Reading mutations in a nanobody against a UPF0033 domain protein

The target is a UPF0033 domain-containing protein from Ostreibacterium oceani, and the sequence used may be just one domain of it. The binding site is mostly helical, with a short stretch of loop, and mixes hydrophobic and charged side chains. All structures and binding outcomes here are predicted by computer, and none has been measured.

Target sequence: MPHAAETQTEPHCEPLCDGQATPFADETITEIVDARGLICPLPVLKTRLALSTMQSGQCVQVMATDATSQDDMPVFAELTGHTLRKKTTLHENGQAVFVYLFEAK

Starting nanobody: QVQLQESGGGLVQAGGSLRLSCAASGTTVSSNHWGWYRQAPGKQREWVAGILRGGIAEYADFVKGRFTISRDNAKNTVFLQMNSLKPEDTAVYYCNRITATGKPSDDPWGKGTQVTVSS

Here is the predicted structure of the unmutated complex.
């Protein structure tokens, strides 16, 4: 789709805890990785694990609350060749939730 | 100011092993992502291996299964264990910090350490 590579920057969604928020509504998502509450290195490790089972071009949405993921996820993508297509920050009960969309290499 | 000093290179026959060290000063190894890069004559520097600050290691396809990146936070040092060396691995090897964009930092590169693999 021509929307590839554009960052989703306007989160309009309610807290993610109800499971209905989809900040990347234009994307086909094969898997959701919920890494909220986990600390480094677990968000990246779970992301790597999910991508390792995916076919090229499939997408995974990853949710994390550890702020270090904001630095770790782009580096992971660059080193592995997976594409970090989009990222955004949402709220869950006043807590920032960092949401990432990866496309498998 | 960050200073990086690579060591451990040398001349080795194909199939041999070397362990490279990257001593860092002016920064903390545990607080950063680190990469090993190499440059053969007439070629551009290329990424070889990386270790994220949380300890996850990643490798270029051409070295998987043969090289291992590691670090010793107490010694403020990053290592590259190189096994099953091939003549194609001949290059000057460098370390650097990896920025949030996945690129090497703007810190001055060290002098590097020469690895020469004879057939």
């Amino acid at each position: 789709m021509p929307h590839a590579a554009e960052t989703q920057t306007e989160p309009h969604c309610e807290p993610l805890c109800d499971g209905q928020a989809t900040p990347f509504a234009d994307e086909t998502i094969t898997e959701i990785v919920d890494a909220r509450g986990l600390i480094c290195p677990l968000p990246v490790l779970k992301t790597r694990l999910a991508l390792s089972t995916m076919q090229s071009g499939q997408c995974v949405q990853v949710m994390a609350t550890d702020a270090t993921s904001q630095d770790d996820m782009p580096v992971f993508a660059e080193l592995t060749g997976h594409t970090l297509r989009k990222k955004t920050t949402l709220h869950e009960n006043g807590q920032a939730v960092f949401v990432y969309l990866f496309e498998a290499k | 100011q960050v200073q990086l000093q690579e060591s451990g290179g040398g001349l080795v026959q194909a199939g041999g092993s070397l362990r490279l060290s990257c001593a860092a000063s002016g920064t903390t190894v545990s607080s950063n992502h680190w990469g090993w890069y190499r440059q053969a004559p007439g070629k551009q520097r290329e990424w070889v291996a990386g270790i994220l600050r949380g300890g996850i290691a990643e490798y270029a396809d051409f070295v998987k299964g043969r090289f291992t990146i590691s670090r010793d936070n107490a010694k403020n040092t990053v290592f590259l264990q190189m096994n099953s060396l091939k003549p194609e691995d001949t290059a000057v090897y460098y370390c650097n910090r990896i920025t949030a964009t996945g690129k090497p930092s703007d810190d001055p590169w060290g002098k590097g350490t020469q690895v020469t693999v004879s057939s």

Numbering runs sequentially along each chain, without an antibody scheme. Each design mutates the running best, initially the starting nanobody, and is compared with it.

Q: Binder Thr99, in CDR3, only grazes target Val75. What does T99I do?

A: The design is more likely to bind, by the model, and becomes the running best. Ile99 still only grazes Val75, so the contacts do not explain the gain.

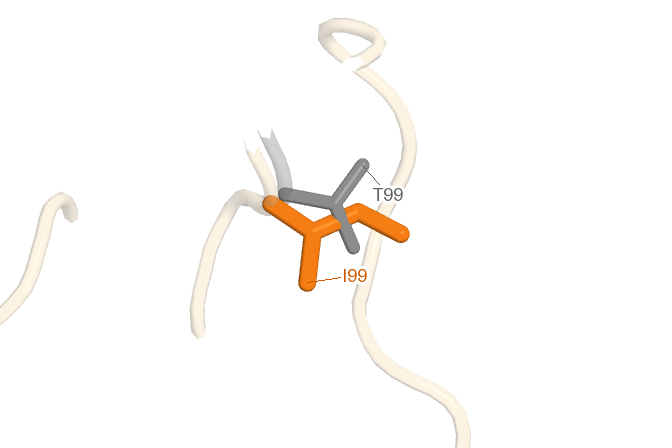
T99I, with no target residue close enough to draw; close-ups show the old side chain in gray, the new one in orange and target residues in blue. The close-ups each come from a single predicted structure, whose polar contacts are dashed; only those that persist from model to model count as bonds in the text.

Q: Binder Glu58, in CDR2, forms a salt bridge with target Arg48 and rests against target Leu79 and Thr80. How does E58D fare?

A: The model rates it far less likely to bind and cannot place it with confidence. Aspartate keeps the charge but is one carbon shorter, so it probably cannot reach Arg48 while covering the neighbouring surface. The mutation is dropped.

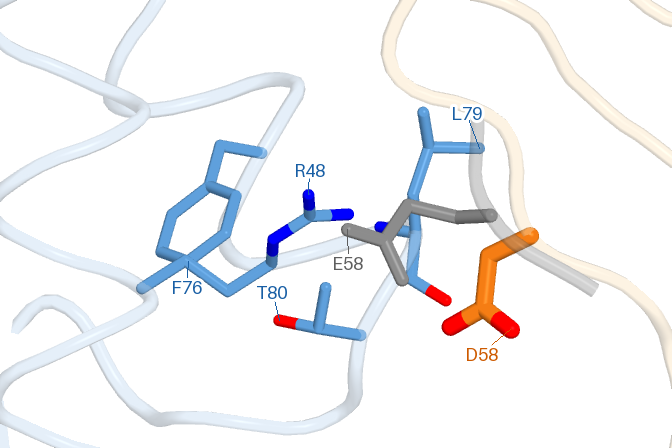
E58D with target Arg48, Phe76, Leu79 and Thr80.

Q: Binder Ala100, in CDR3, lies just within reach of target Asp71, Pro74 and Val75. What follows from A100K?

A: The predicted chance of binding is about the same, and the running best stays. Lys100 leans on Asp71, while binder Ile98 loses its packing against Val75. The two changes may offset each other.

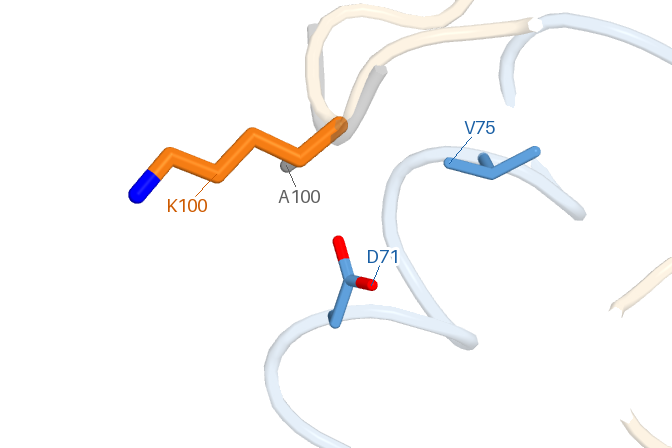
A100K with target Asp71 and Val75.

Q: Binder His33, in CDR1, hydrogen-bonds to target Asp71 and packs against target Asp72 and Val75. Binder Thr101, in CDR3, brushes target Glu78. What about H33Q + T101A?

A: Binding becomes far less likely, by the model, and the pair is discarded. No reliable pose emerges. Glutamine can hydrogen-bond but lacks histidine's flat ring, a plausible cause, although the effect of Ala101 cannot be separated out.

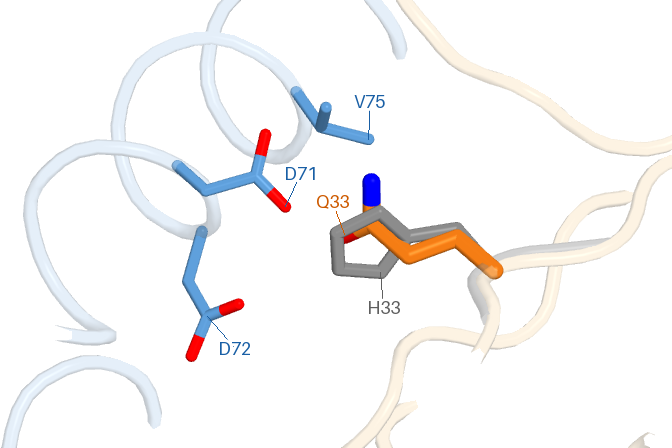
H33Q, overlaid on the earlier pose, with target Asp71, Asp72 and Val75.

Q: Binder Thr101 has only that faint contact with target Glu78. What does T101N do?

A: The design is about as likely to bind, by the model, and is not kept. Asn101 skims target Pro74 and Glu78, and binder Arg53 stops packing against target Asp71. Exchanging small polar residues seems to matter little at this edge of the site.

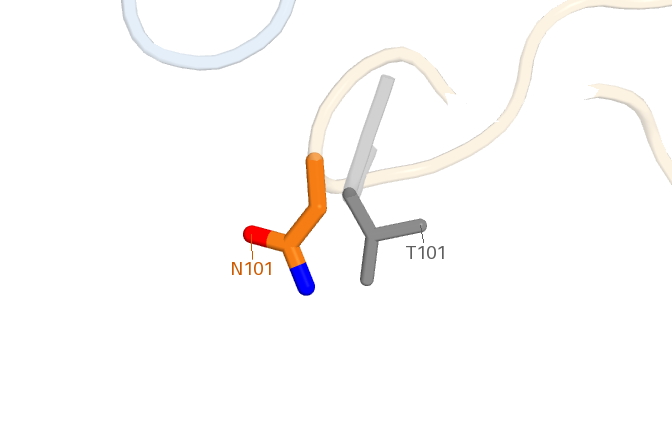
T101N, with no target residue close enough to draw.

Q: In CDR2, binder Gly54 sits lightly by target Cys40 and Pro41, and the backbone of binder Ala57 hydrogen-bonds to target Arg48. How does G54M + A57Q compare?

A: It is predicted to be much less likely to bind and is set aside. Met54 packs against target Pro41, Val44 and Asp72, but Gln57 holds no lasting contact. Binder Ile56 trades Pro41 and Val44 for Arg48, binder Leu52 gains target Leu79, and binder Arg53 loses its packing on target Asp71. Methionine may be crowding the loop out of place, though either mutation could be responsible.

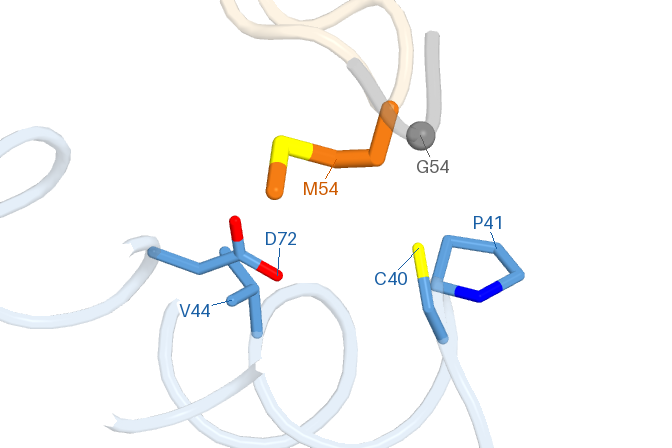
G54M with target Cys40, Pro41, Val44 and Asp72.

Q: Binder Thr101 is still at the fringe of target Glu78. What happens with T101Y?

A: The modelled likelihood of binding falls steeply, leaving no trustworthy pose, and threonine stays. Since asparagine is tolerated, the bulk of the ring is the likely problem. Light contact need not mean spare room.

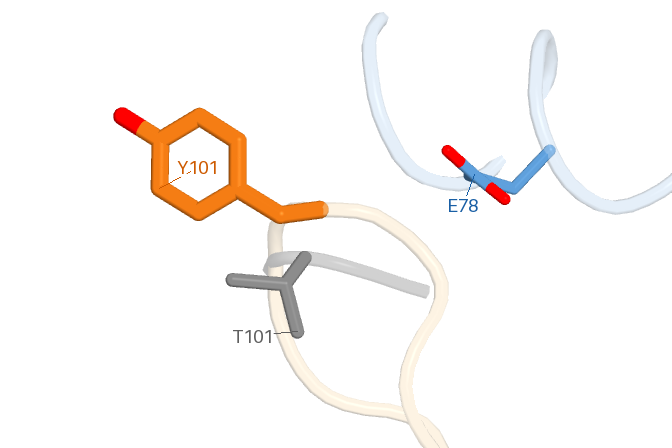
T101Y with target Glu78.

Q: Binder Ala100 grazes target Asp71, Pro74 and Val75. What is the effect of A100F?

A: This design is less likely to bind, by the model, so it is dropped. Phe100 grazes the same residues, and the contacts offer no clear cause. Perhaps a rigid hydrophobic ring finds no pocket here, whereas flexible lysine can keep its tip in water.

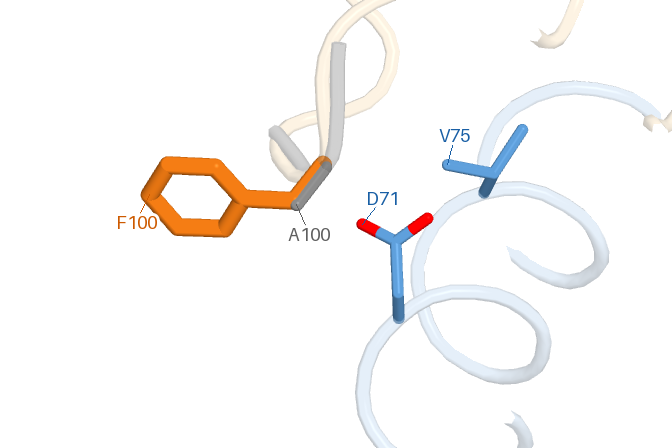
A100F with target Asp71 and Val75.

Q: Binder Glu58 pairs with target Arg48 and lies against target Leu79 and Thr80. What does E58K do?

A: By the model, the design is far less likely to bind, and it is rejected. Its position on the target is uncertain. Lysine would put a positive charge beside arginine, presumably turning attraction into repulsion. Together with E58D, this suggests that both charge and length matter.

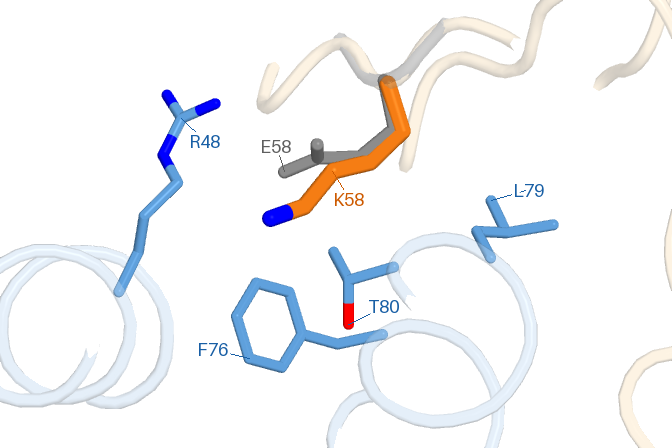
E58K, overlaid on the earlier pose, with target Arg48, Phe76, Leu79 and Thr80.

Q: Binder Ile98, in CDR3, packs against target Val75 and Leu79. How does I98M fare?

A: Predicted binding is much less likely, with no dependable pose, so isoleucine remains. Both residues are hydrophobic, but isoleucine branches next to the backbone and is comparatively stiff. That shape may fit the patch, or support CDR3, in a way methionine cannot.

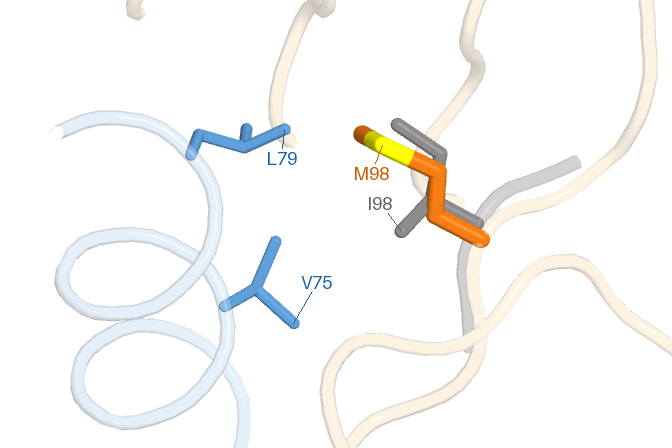
I98M with target Val75 and Leu79.

Q: Binder His33 hydrogen-bonds to target Asp71 and lies against target Asp72 and Val75. What follows from H33D?

A: The model finds the design far less likely to bind and settles on no convincing pose. Aspartate removes the ring and brings negative charge to an acidic patch, both probably harmful. His33 is retained.

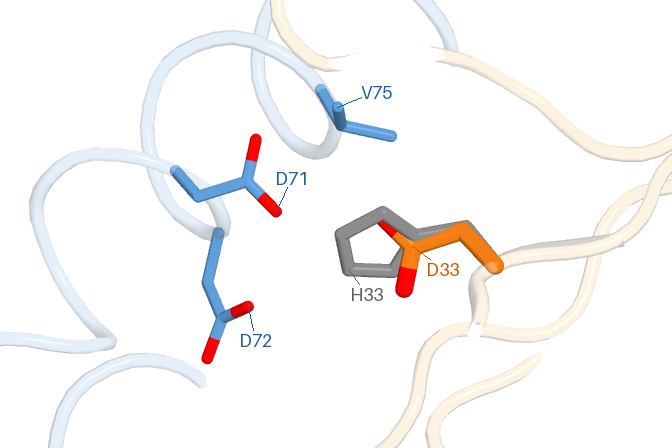
H33D, overlaid on the earlier pose, with target Asp71, Asp72 and Val75.

Q: Binder Ile56, in CDR2, packs against target Pro41, Val44 and Leu45, while binder Ala100 brushes target Asp71, Pro74 and Val75. What about I56H + A100S?

A: The pair makes the design more likely to bind, by the model, and joins Ile99 in the running best. His56 packs against Val44, Leu45 and target Arg48, while Ser100 only skims Val75. Binder Leu52 now packs on target Asp72, and the backbone of binder Gly54 hydrogen-bonds to that residue. Binder His33 exchanges its earlier hydrogen bond to Asp71 for packing, and binder Arg53 loses its packing on Asp71 and its salt bridge with Asp72. A partly polar ring may suit the border between hydrophobic residues and arginine, but neither mutation is tested alone.

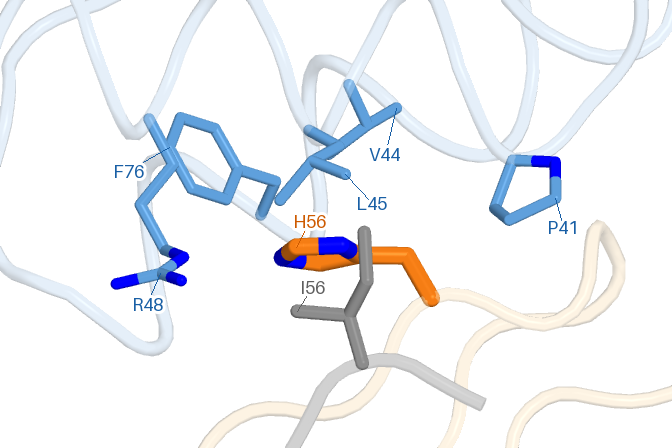
I56H with target Pro41, Val44, Leu45, Arg48 and Phe76.

Q: Binder His33 now hydrogen-bonds to the backbone of target Asp71 and packs against target Asp71, Asp72 and Val75. What does H33Y do?

A: The design is predicted to be less likely to bind and is not kept. Tyr33 packs on the same residues and hydrogen-bonds to Asp72 through both that residue's backbone and its side chain. Binder Leu52 gains target Val44, and binder Lys103 forms a salt bridge with target Glu78. However, Leu52 loses Val75 and target Phe76, and binder Gly54 loses its bond to Asp72. The larger ring seems to preserve local packing while displacing CDR2.

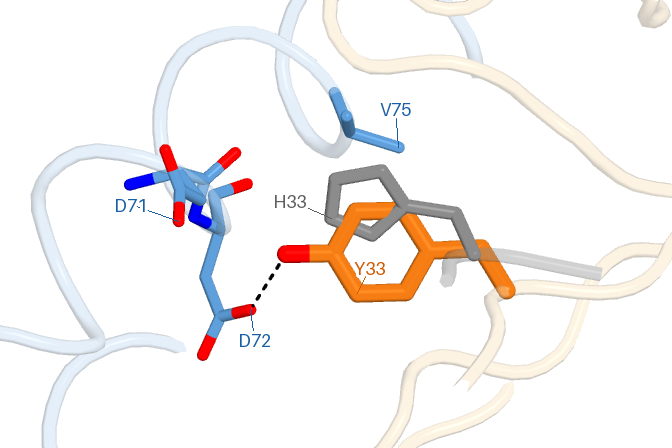
H33Y with target Asp71, Asp72 and Val75.

Q: The backbone of binder Gly54 hydrogen-bonds to target Asp72, and binder Ile98 rests on target Leu79. How does G54R + I98L compare?

A: It is much less likely to bind, by the model, and both mutations are dropped. Arg54 packs against target Cys40 and Thr68 without the backbone bond, while Leu98 keeps Leu79. Again binder Leu52 gains target Val44 and binder Lys103 pairs with target Glu78, but Leu52 loses target Phe76 and binder His56 loses target Arg48. CDR2 appears to shift, though the altered branching at position 98 could also contribute.

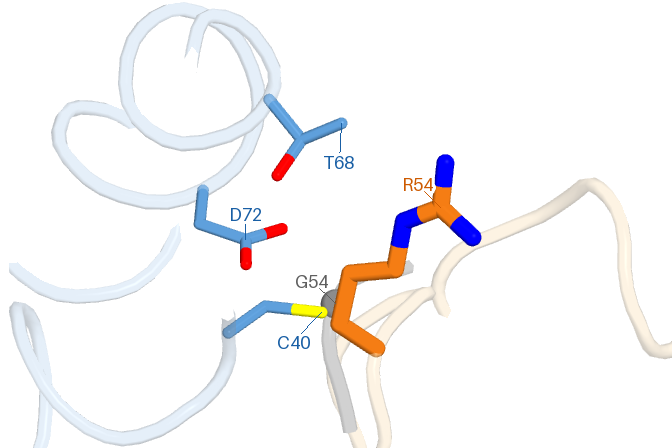
G54R with target Cys40, Thr68 and Asp72.

Q: Binder Ser100 makes only glancing contact with target Val75. What happens with S100K?

A: The model judges the design more likely to bind, and it becomes the running best. Lys100 brushes target Pro74, Val75 and Glu78, and binder Glu58 adds packing against target Arg48. Positive charge may suit the acidic surroundings, although Lys100 forms no salt bridge. Lysine made no clear difference earlier, so its benefit may depend on His56 or on replacing serine instead of alanine.

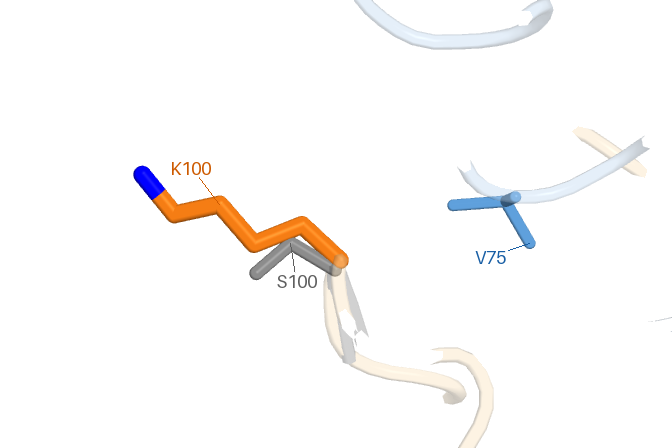
S100K with target Val75.

Q: Binder Gly54 bonds through its backbone to target Asp72, and binder Lys100 skims target Pro74, Val75 and Glu78. What follows from G54N + K100W?

A: The chance of binding drops sharply, by the model, and the pair is discarded. No pose is reliable. Tryptophan may repeat the trouble seen with phenylalanine, and asparagine may disturb a turn suited to glycine, but their shares are unknown.

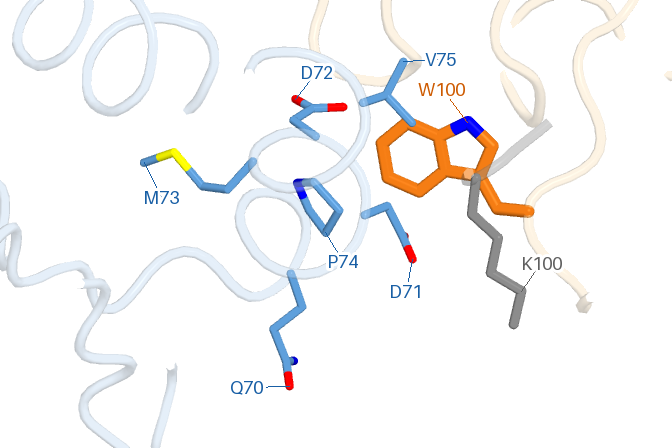
K100W, overlaid on the earlier pose, with target Gln70, Asp71, Asp72, Met73, Pro74 and Val75.

Q: Binder Arg53, in CDR2, has a salt bridge with target Asp71 and a backbone hydrogen bond to target Asp72. Binder His56 packs against target Val44, Leu45 and Arg48. What about R53H + H56F?

A: Binding is less likely, by the model, and the running best stands. His53 keeps the backbone bond and packs on target Thr68, but only hydrogen-bonds to Asp71. Phe56 keeps histidine's contacts and adds target Phe76. Meanwhile, binder Glu58 stops packing on Arg48 and Phe76, and binder His33 on Asp72. The lost salt bridge or crowding by phenylalanine could each explain the decline.

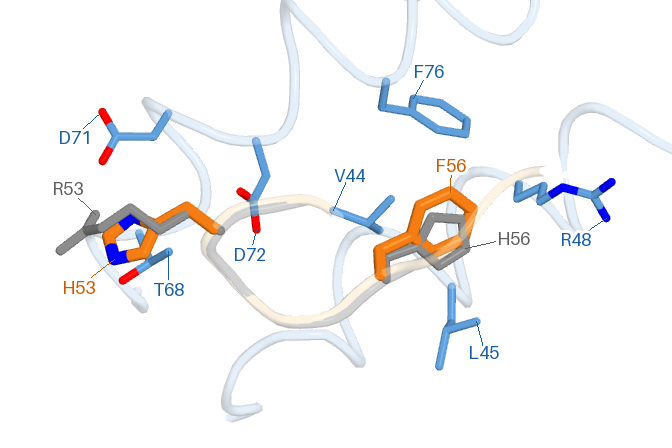
R53H + H56F with target Val44, Leu45, Arg48, Thr68, Asp71, Asp72 and Phe76.

The best design overall carries I56H + T99I + A100K relative to the start. By the model, it is far more likely to bind than the starting nanobody, and its interface is predicted with confidence.

Final sequence: QVQLQESGGGLVQAGGSLRLSCAASGTTVSSNHWGWYRQAPGKQREWVAGILRGGHAEYADFVKGRFTISRDNAKNTVFLQMNSLKPEDTAVYYCNRIIKTGKPSDDPWGKGTQVTVSS

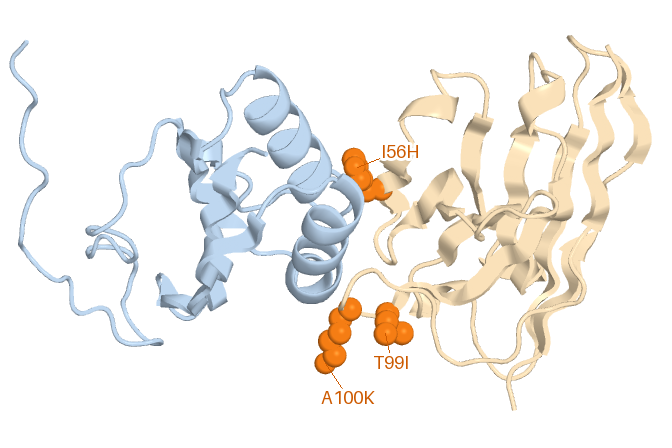
The final complex, with the target in pale blue, the binder in pale orange and the side chains that differ from the start as orange spheres.

The predictions favor a binder that covers the target's hydrophobic Val75, Phe76 and Leu79 while matching the charges on either side. Binder Leu52, Ile98 and framework Trp47 supply that cover. Binder Glu58 provides a long acidic side chain for target Arg48, with His56 beside it against target Val44 and Leu45. At target Asp71 and Asp72, the favored arrangement is a compact ring at binder His33, a positive Arg53 and a Gly54 whose backbone can come close. The support for Arg53, Gly54 and His56 comes from paired mutations and is less certain, and Leu52 and Trp47 are never varied.

At the rim, the predictions favor binder Ile99, Lys100 in the company of His56, and a small polar residue at 101. They disfavor a shorter or positive side chain at binder position 58, aspartate or tyrosine at 33, methionine at 98, large aromatic rings at 100 and 101, and probably any replacement for glycine at 54.